The target is an archaeal PAS sensor histidine kinase.

Target sequence: MDLIDCLLTETGFEQRRQRLVTRYELDNVATDRPLPAEISEQLGTRDSVLTTRIRQFDTASVGITLSGPSYRDNPILYATETFRDFTGYPLRELQGRNPRLLQGPDTEADAVNTLHEAIDIWERATVELWNYRRDGTRFRTRITVVPVPDSNGVINNWLGLQTTLEQ

Starting minibinder: SDELAEKLEEVDRLRKAVQLPGFTREDVDDFASAIEEVLTVFADELSDAERERLERKQRFADRLFEAR

Here is the predicted structure of the unmutated complex.
Amino acid sequence: MDLIDCLLTETGFEQRRQRLVTRYELDNVATDRPLPAEISEQLGTRDSVLTTRIRQFDTASVGITLSGPSYRDNPILYATETFRDFTGYPLRELQGRNPRLLQGPDTEADAVNTLHEAIDIWERATVELWNYRRDGTRFRTRITVVPVPDSNGVINNWLGLQTTLEQ
Amino acid sequence: SDELAEKLEEVDRLRKAVQLPGFTREDVDDFASAIEEVLTVFADELSDAERERLERKQRFADRLFEAR
């Protein structure tokens, strides 16, 4: 909740981020790295703001993804370093794809249906399920999906927050 | 039944329409009306889980009306 509130706040982003440094194991260094040109050219204005904020959590203990709207099948726009480390996928293999690429034989159908139902009605949901790394090994994860409204209230983005669970 | 399945597909098409850029108030009206028809006309064919999912969609439609 506090991470979501920070990423989506209208004001006070840096102040909120500072309060999260210890909890999410962030480097306590102001980041001024610009978005790579190839990423910023693919993004609209709001996508660029969200991506810039998410990159300041790149090494946070929680993996974060930003994806597009459901009518485009929720294509991944950005994924933090922690998420890429969890899954073994480099960013270029994630971009444009739906997060279901991580699912496999042991992924629970009930949990997947819970995610689908929430996305269908622009609601948040949290599930635990089996996902699969790029090398095919399975890992337990807790996923929270969060709809991000634009100024008109339309959900153009989704946040994905992911933690691995010990097995 | 085949009729229920057709109506549920219609609800799903209308749900997608209200999530596209530029959706109209008429799109929301059609979506809400389709849900209400299933909940009333096909009530006896719905499991508790199916009814609950449709009621969530009904609340979604209400939120869309309020946000306009």

All structures and outcomes here are computed predictions, and none has been checked by experiment.

## Variant 1

Q19->K replaces a helix 1 glutamine that hydrogen-bonds to the backbone of target D120 and lies against target W122. K57->L, in helix 3, replaces a lysine that only grazes target I121. The variant ranks far below the starting design, with no reliable binding mode. Losing the glutamine's amide is a plausible cause, though the two substitutions cannot be separated.

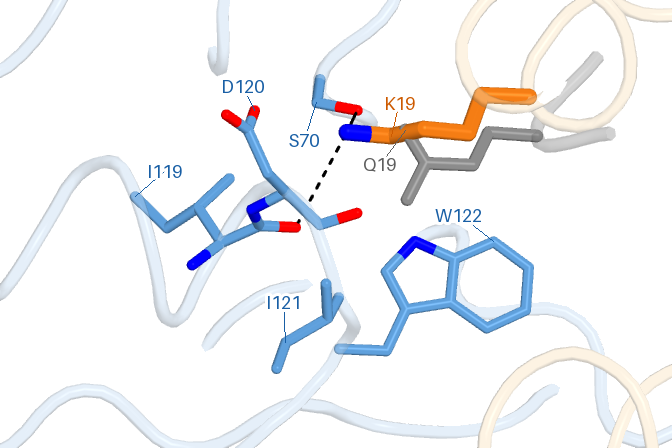
Q19->K near target D120 and W122, with the old side chain gray, the new one orange and target residues blue. These views use one predicted model apiece and draw its polar contacts as dashes; the text counts only contacts that most of the models share.

## Variant 2

L20->E changes a loop residue resting on target Y71, while R59->G and A67->L change helix 3 residues with no lasting target contact. Predicted binding is improved, and all three are carried forward. E20 still rests on Y71, G59 stays clear, L67 reaches target G153, and binder Q19 gains a hydrogen bond to target S70. Leucine may help by covering the exposed backbone at G153, but its share of the gain is unknown.

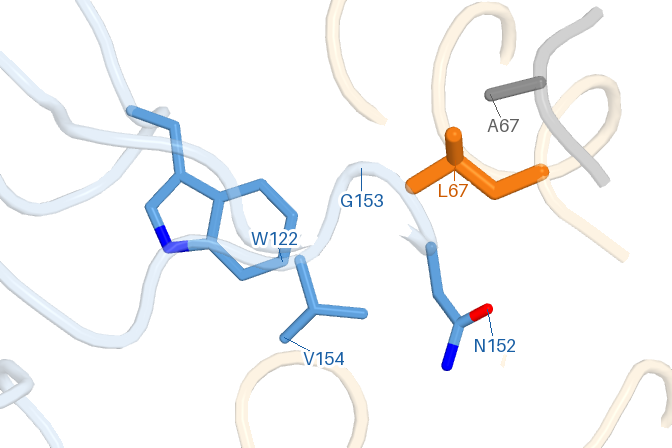
A67->L beside target W122, N152, G153 and V154.

## Variant 3

Q19->L removes the amide bonded to target S70 and the D120 backbone. R63->N removes a helix 3 arginine that hydrogen-bonds to the target I121 backbone and forms a salt bridge with E123. L67->F enlarges the side chain on target G153. This variant ranks far lower than the best design so far, and the model cannot place it confidently. Leucine has no side-chain hydrogen bonds and asparagine lacks arginine's reach and charge, so either loss could contribute.

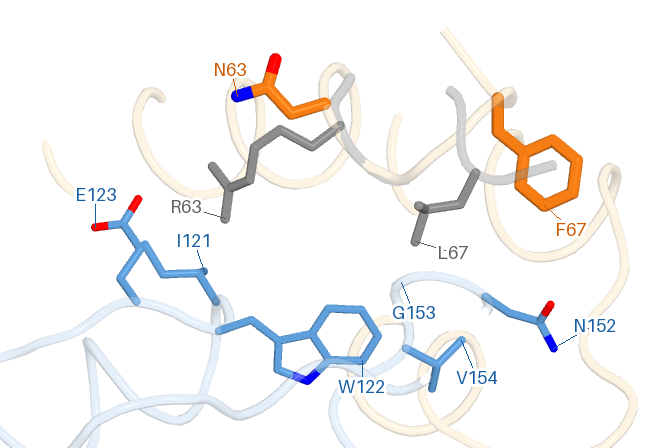
R63->N and L67->F, overlaid on the earlier design's pose, near target I121, E123 and G153.

## Variant 4

R15->A removes a salt bridge from helix 1 to target D120. R56->N replaces a helix 3 arginine that pairs with target E117 and leans on I121, and L67->I reshapes the contact with target G153. The result ranks worse. A15 loses contact, and N56 and I67 only brush the target. Binder Q19 switches a hydrogen bond from target S70 to W122, and binder K57 pairs with D120, apparently too little to offset the losses.

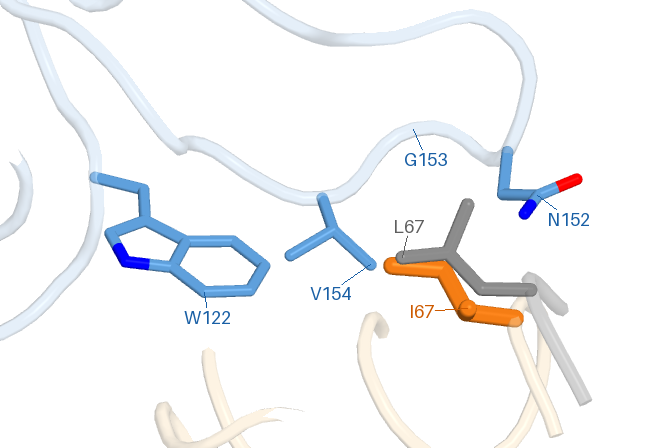
L67->I beside target W122, N152 and G153.

## Variant 5

R15->N replaces the arginine paired with target D120, and R68->Q changes the final residue, which has no steady contact. The variant scores above the best design so far, and both substitutions are kept. N15 lies against D120 and hydrogen-bonds to its backbone, while Q68 remains free. Binder Q19 and K57 rearrange as in variant 4, so those shifts alone do not ensure a gain. The new backbone bond is the likelier benefit, although R15->N is not tested alone.

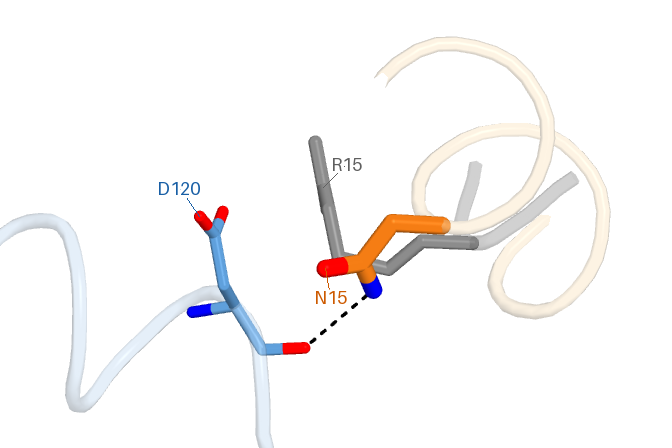
R15->N next to target D120.

## Variant 6

D2->A changes a residue at the start of helix 1 that does not engage the target. Predicted binding is essentially unchanged, and D2 stays. Alanine makes no contact either, as expected so far from the interface.

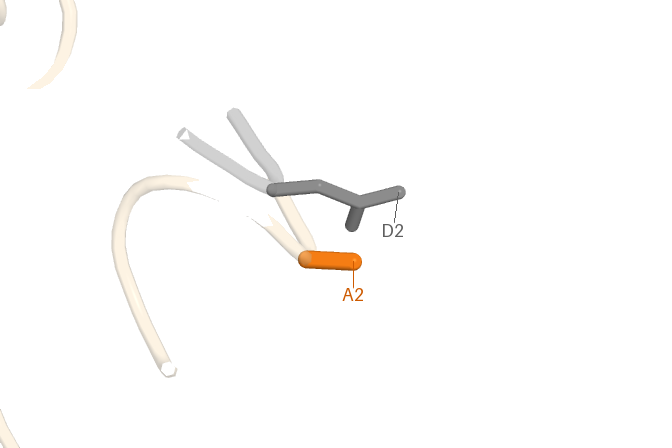
D2->A, with no target residue close enough to draw.

## Variant 7

R56->E reverses the charge of a residue that forms a salt bridge with target E117. Predicted binding is sharply reduced. E56 loses that pairing and just skims target I121. This single substitution shows that position 56 matters in the model, probably because an attraction to E117 becomes a repulsion.

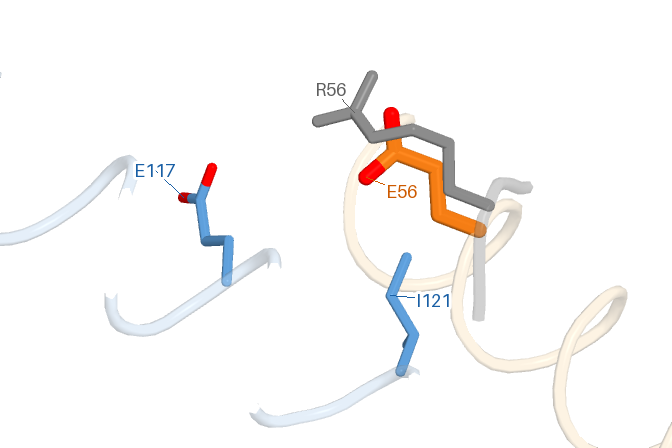
R56->E near target E117 and I121.

## Variant 8

N15->Y replaces the asparagine bonded to the target D120 backbone, and F60->L replaces the helix 3 ring that sits against target I121 and W122. The pair ranks much lower and yields no dependable complex. Tyrosine may be unable to reproduce the short hydrogen bond, and leucine may cover the hydrophobic patch less fully. Either could be responsible.

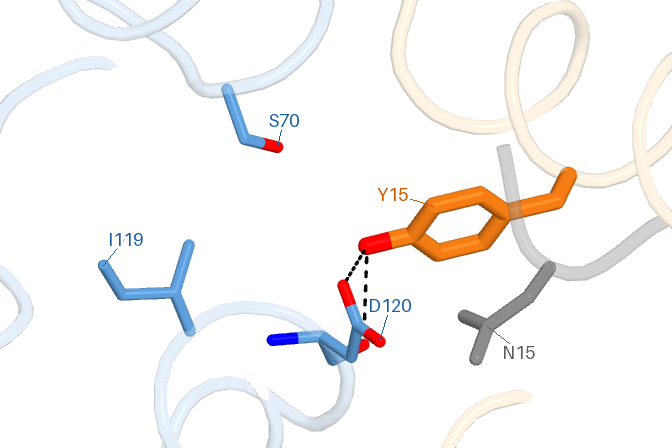
N15->Y near target S70, I119 and D120.

## Variant 9

L67->D puts an acid in place of the leucine covering target G153. It scores far below the best design so far. D67 makes no lasting contact. The likely cost is the lost nonpolar packing, perhaps compounded by adding negative charge near an acidic target surface.

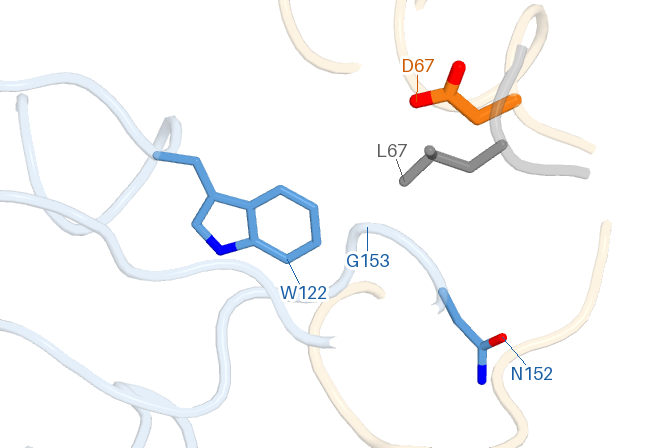
L67->D near target W122, N152 and G153.

## Variant 10

N15->E changes the hydrogen-bond partner of the target D120 backbone, while E20->F and P21->V change the loop residues lying on target Y71. Predicted binding is greatly reduced, and the binder's placement becomes uncertain. Glutamate cannot donate a hydrogen bond and may repel D120, and removing proline may loosen the loop. The individual effects are unresolved.

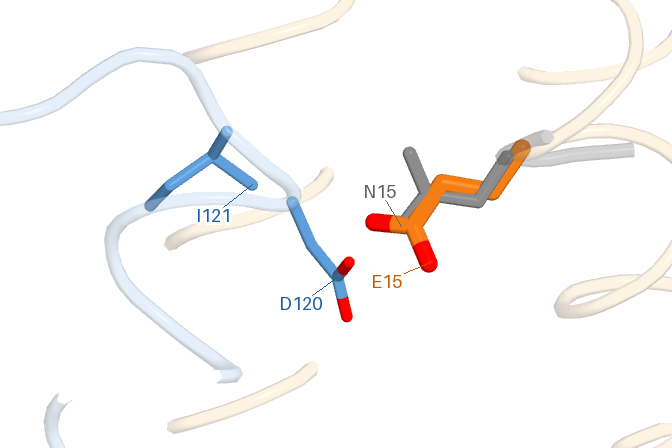
N15->E near target D120 and I121.

## Variant 11

Q19->N shortens by one carbon the amide side chain that hydrogen-bonds to target W122 and the D120 backbone. The variant ranks higher and becomes the best design so far. N19 keeps these bonds and adds target S70, whereas glutamine bonded to S70 or W122 in different designs. Binder L67 now also meets W122, while binder E20 eases off target Y71 and K57 loses its salt bridge to D120. The shorter amide seems to fit all its partners at once, and those lost contacts appear dispensable.

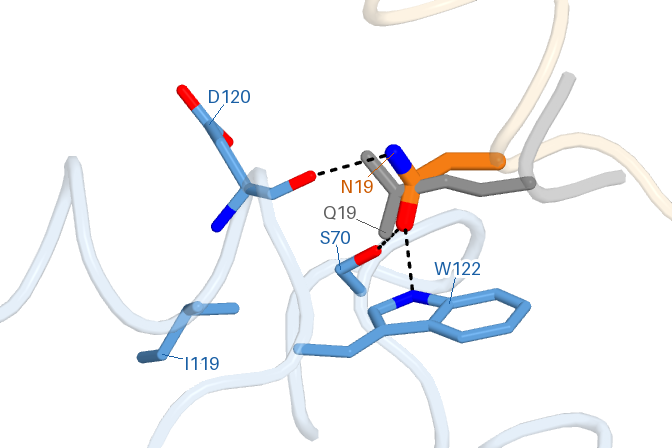
Q19->N among target S70, I119, D120 and W122.

## Variant 12

F60->Y adds a hydroxyl to the ring on target I121 and W122. R63->H replaces the arginine holding the target I121 backbone and E123, and L67->Y replaces the leucine on target W122 and G153. This combination ranks far worse, with no credible docked structure. Histidine is shorter and mostly uncharged, and the tyrosines may crowd the area around W122, but no one substitution can be blamed.

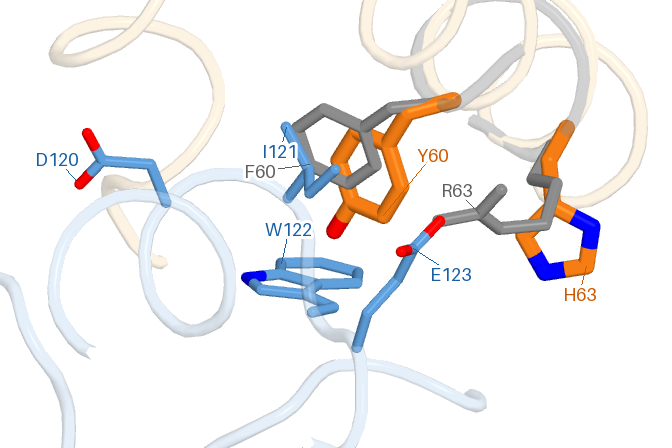
F60->Y and R63->H, overlaid on the earlier design's pose, near target I121, W122 and E123.

## Variant 13

R53->Q neutralizes a helix 3 arginine that lies along target E117 and forms a salt bridge with it. Predicted binding is reduced. Q53 still touches E117 and hydrogen-bonds to it, which suggests that the positive charge supplies something a neutral polar contact cannot.

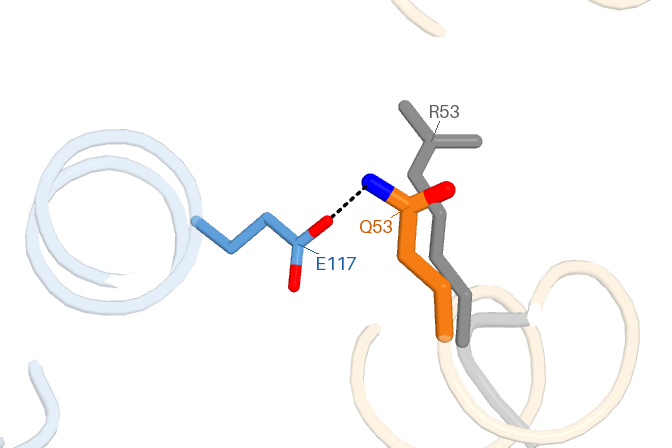
R53->Q beside target E117.

## Variant 14

R56->W and R63->Y remove the arginines paired with target E117 and E123, respectively, and F60->K replaces the ring on target I121 and W122. The variant ranks much worse. It does make new contacts: W56 lies on target I121 and E123, K60 bonds to the D120 backbone, and Y63 meets W122 and bonds to the G153 backbone. However, the replaced arginines' salt bridges are gone, binder N19 loses its bonds to S70 and D120, and binder L67 leaves W122. These losses probably outweigh the additions.

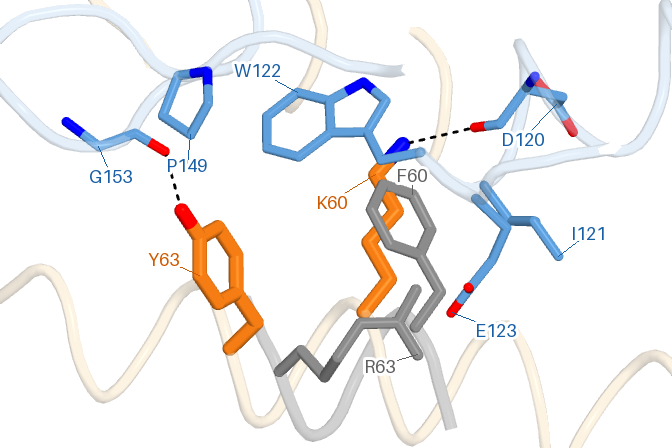
R63->Y and F60->K near target D120, W122, E123 and G153.

## Variant 15

N19->D turns the amide bonded to target S70, W122 and the D120 backbone into an acid. K57->Q changes a residue with only glancing contacts, and L64->F enlarges a helix 3 side chain on target W122. Predicted binding is heavily reduced, and no convincing binding mode emerges. Aspartate keeps asparagine's shape but loses its hydrogen-bond donor, a likely problem, though crowding by F64 could also contribute.

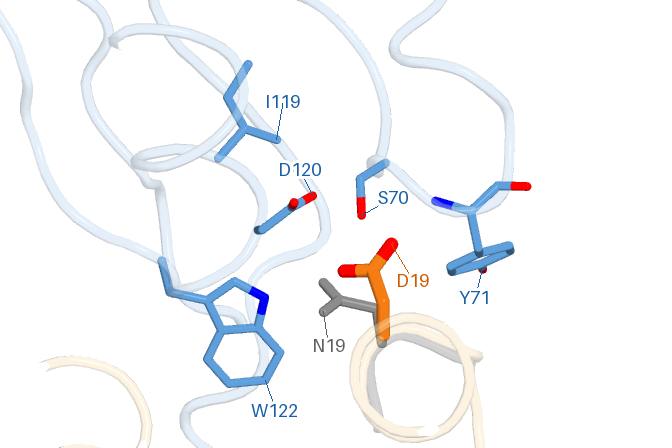
N19->D, overlaid on the earlier design's pose, near target S70, D120 and W122.

## Variant 16

E20->D and K57->L change residues on the fringe, near target Y71 and target D120 and I121, respectively. F60->L replaces the ring against target I121 and W122. The variant scores well below the best design so far and cannot be positioned reliably. F60->L, shared with variant 8, is the leading suspect because it alters a central contact, but K57->L also appears in variant 1 and is not cleared.

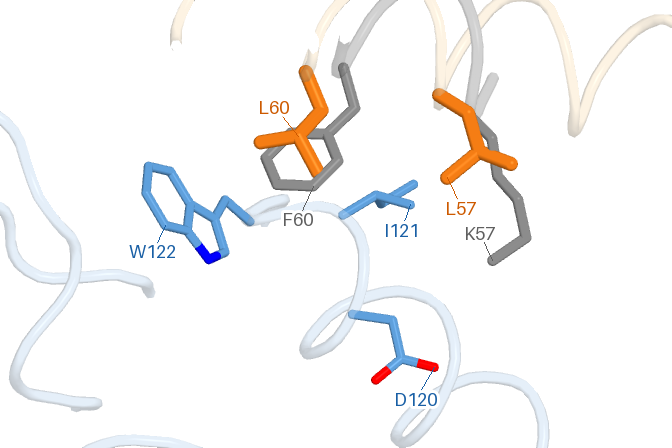
F60->L and K57->L near target D120, I121 and W122.

## Variant 17

E20->K reverses the charge of the loop residue grazing target Y71, and R53->I replaces an arginine paired with target E117. The variant ranks lower. K20 settles on Y71, binder K57 rests on target I121, and I53 touches E117 without a salt bridge. As in variant 13, the lost charge at position 53 is the likely cost.

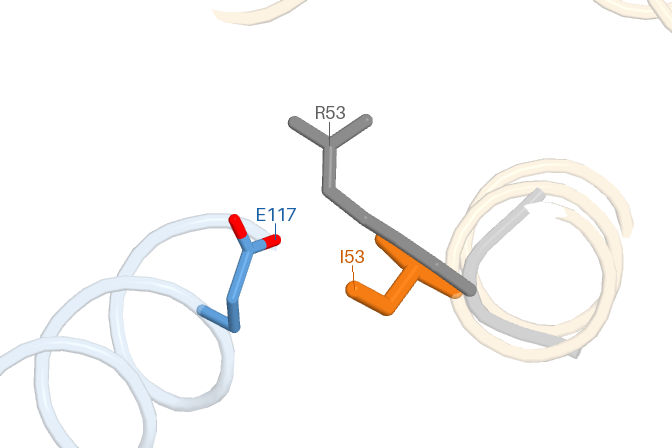
R53->I beside target E117.

## What the target wants

The best design overall is variant 11, which carries R15->N, Q19->N, L20->E, R59->G, A67->L and R68->Q. It ranks far above the start, and its interface is predicted with confidence.

Final minibinder: SDELAEKLEEVDRLNKAVNEPGFTREDVDDFASAIEEVLTVFADELSDAERERLERKQGFADRLFELQ

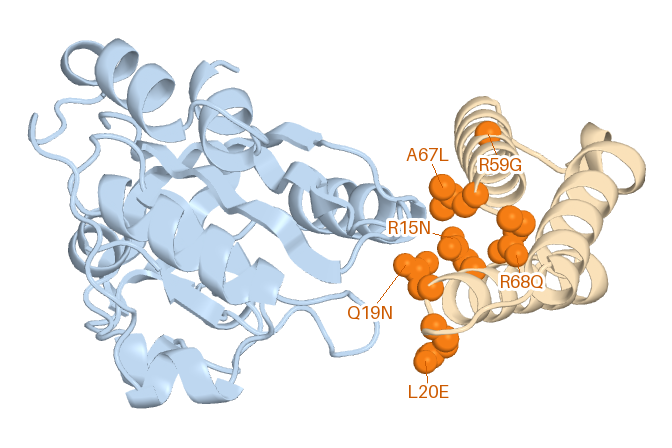
The final complex, with the target pale blue, the binder pale orange and side chains that differ from the start as orange spheres.

The predictions favor short, neutral amides on binder helix 1: N15 for the target D120 backbone, and N19 for that backbone together with target S70 and W122. The preference at 19 is shown by a single substitution, while that at 15 is inferred from a pair.

On helix 3, they favor arginines facing the target's acids, with R53 and R56 on E117 and R63 on E123 and the I121 backbone. They also favor hydrophobic cover from binder F60 on target I121 and W122, L64 on W122, and L67 on W122 and G153. Binder P21 rests on target Y71. The evidence for positions 21, 60, 63 and 64 comes only from combined substitutions.

The clearest things to avoid are an acid at binder position 56 or 67 and loss of the positive charge at 53. Every variant with an acid at 15 or 19, a replacement for F60 or R63, or an aromatic ring at 67 also ranks far lower, though always alongside other changes.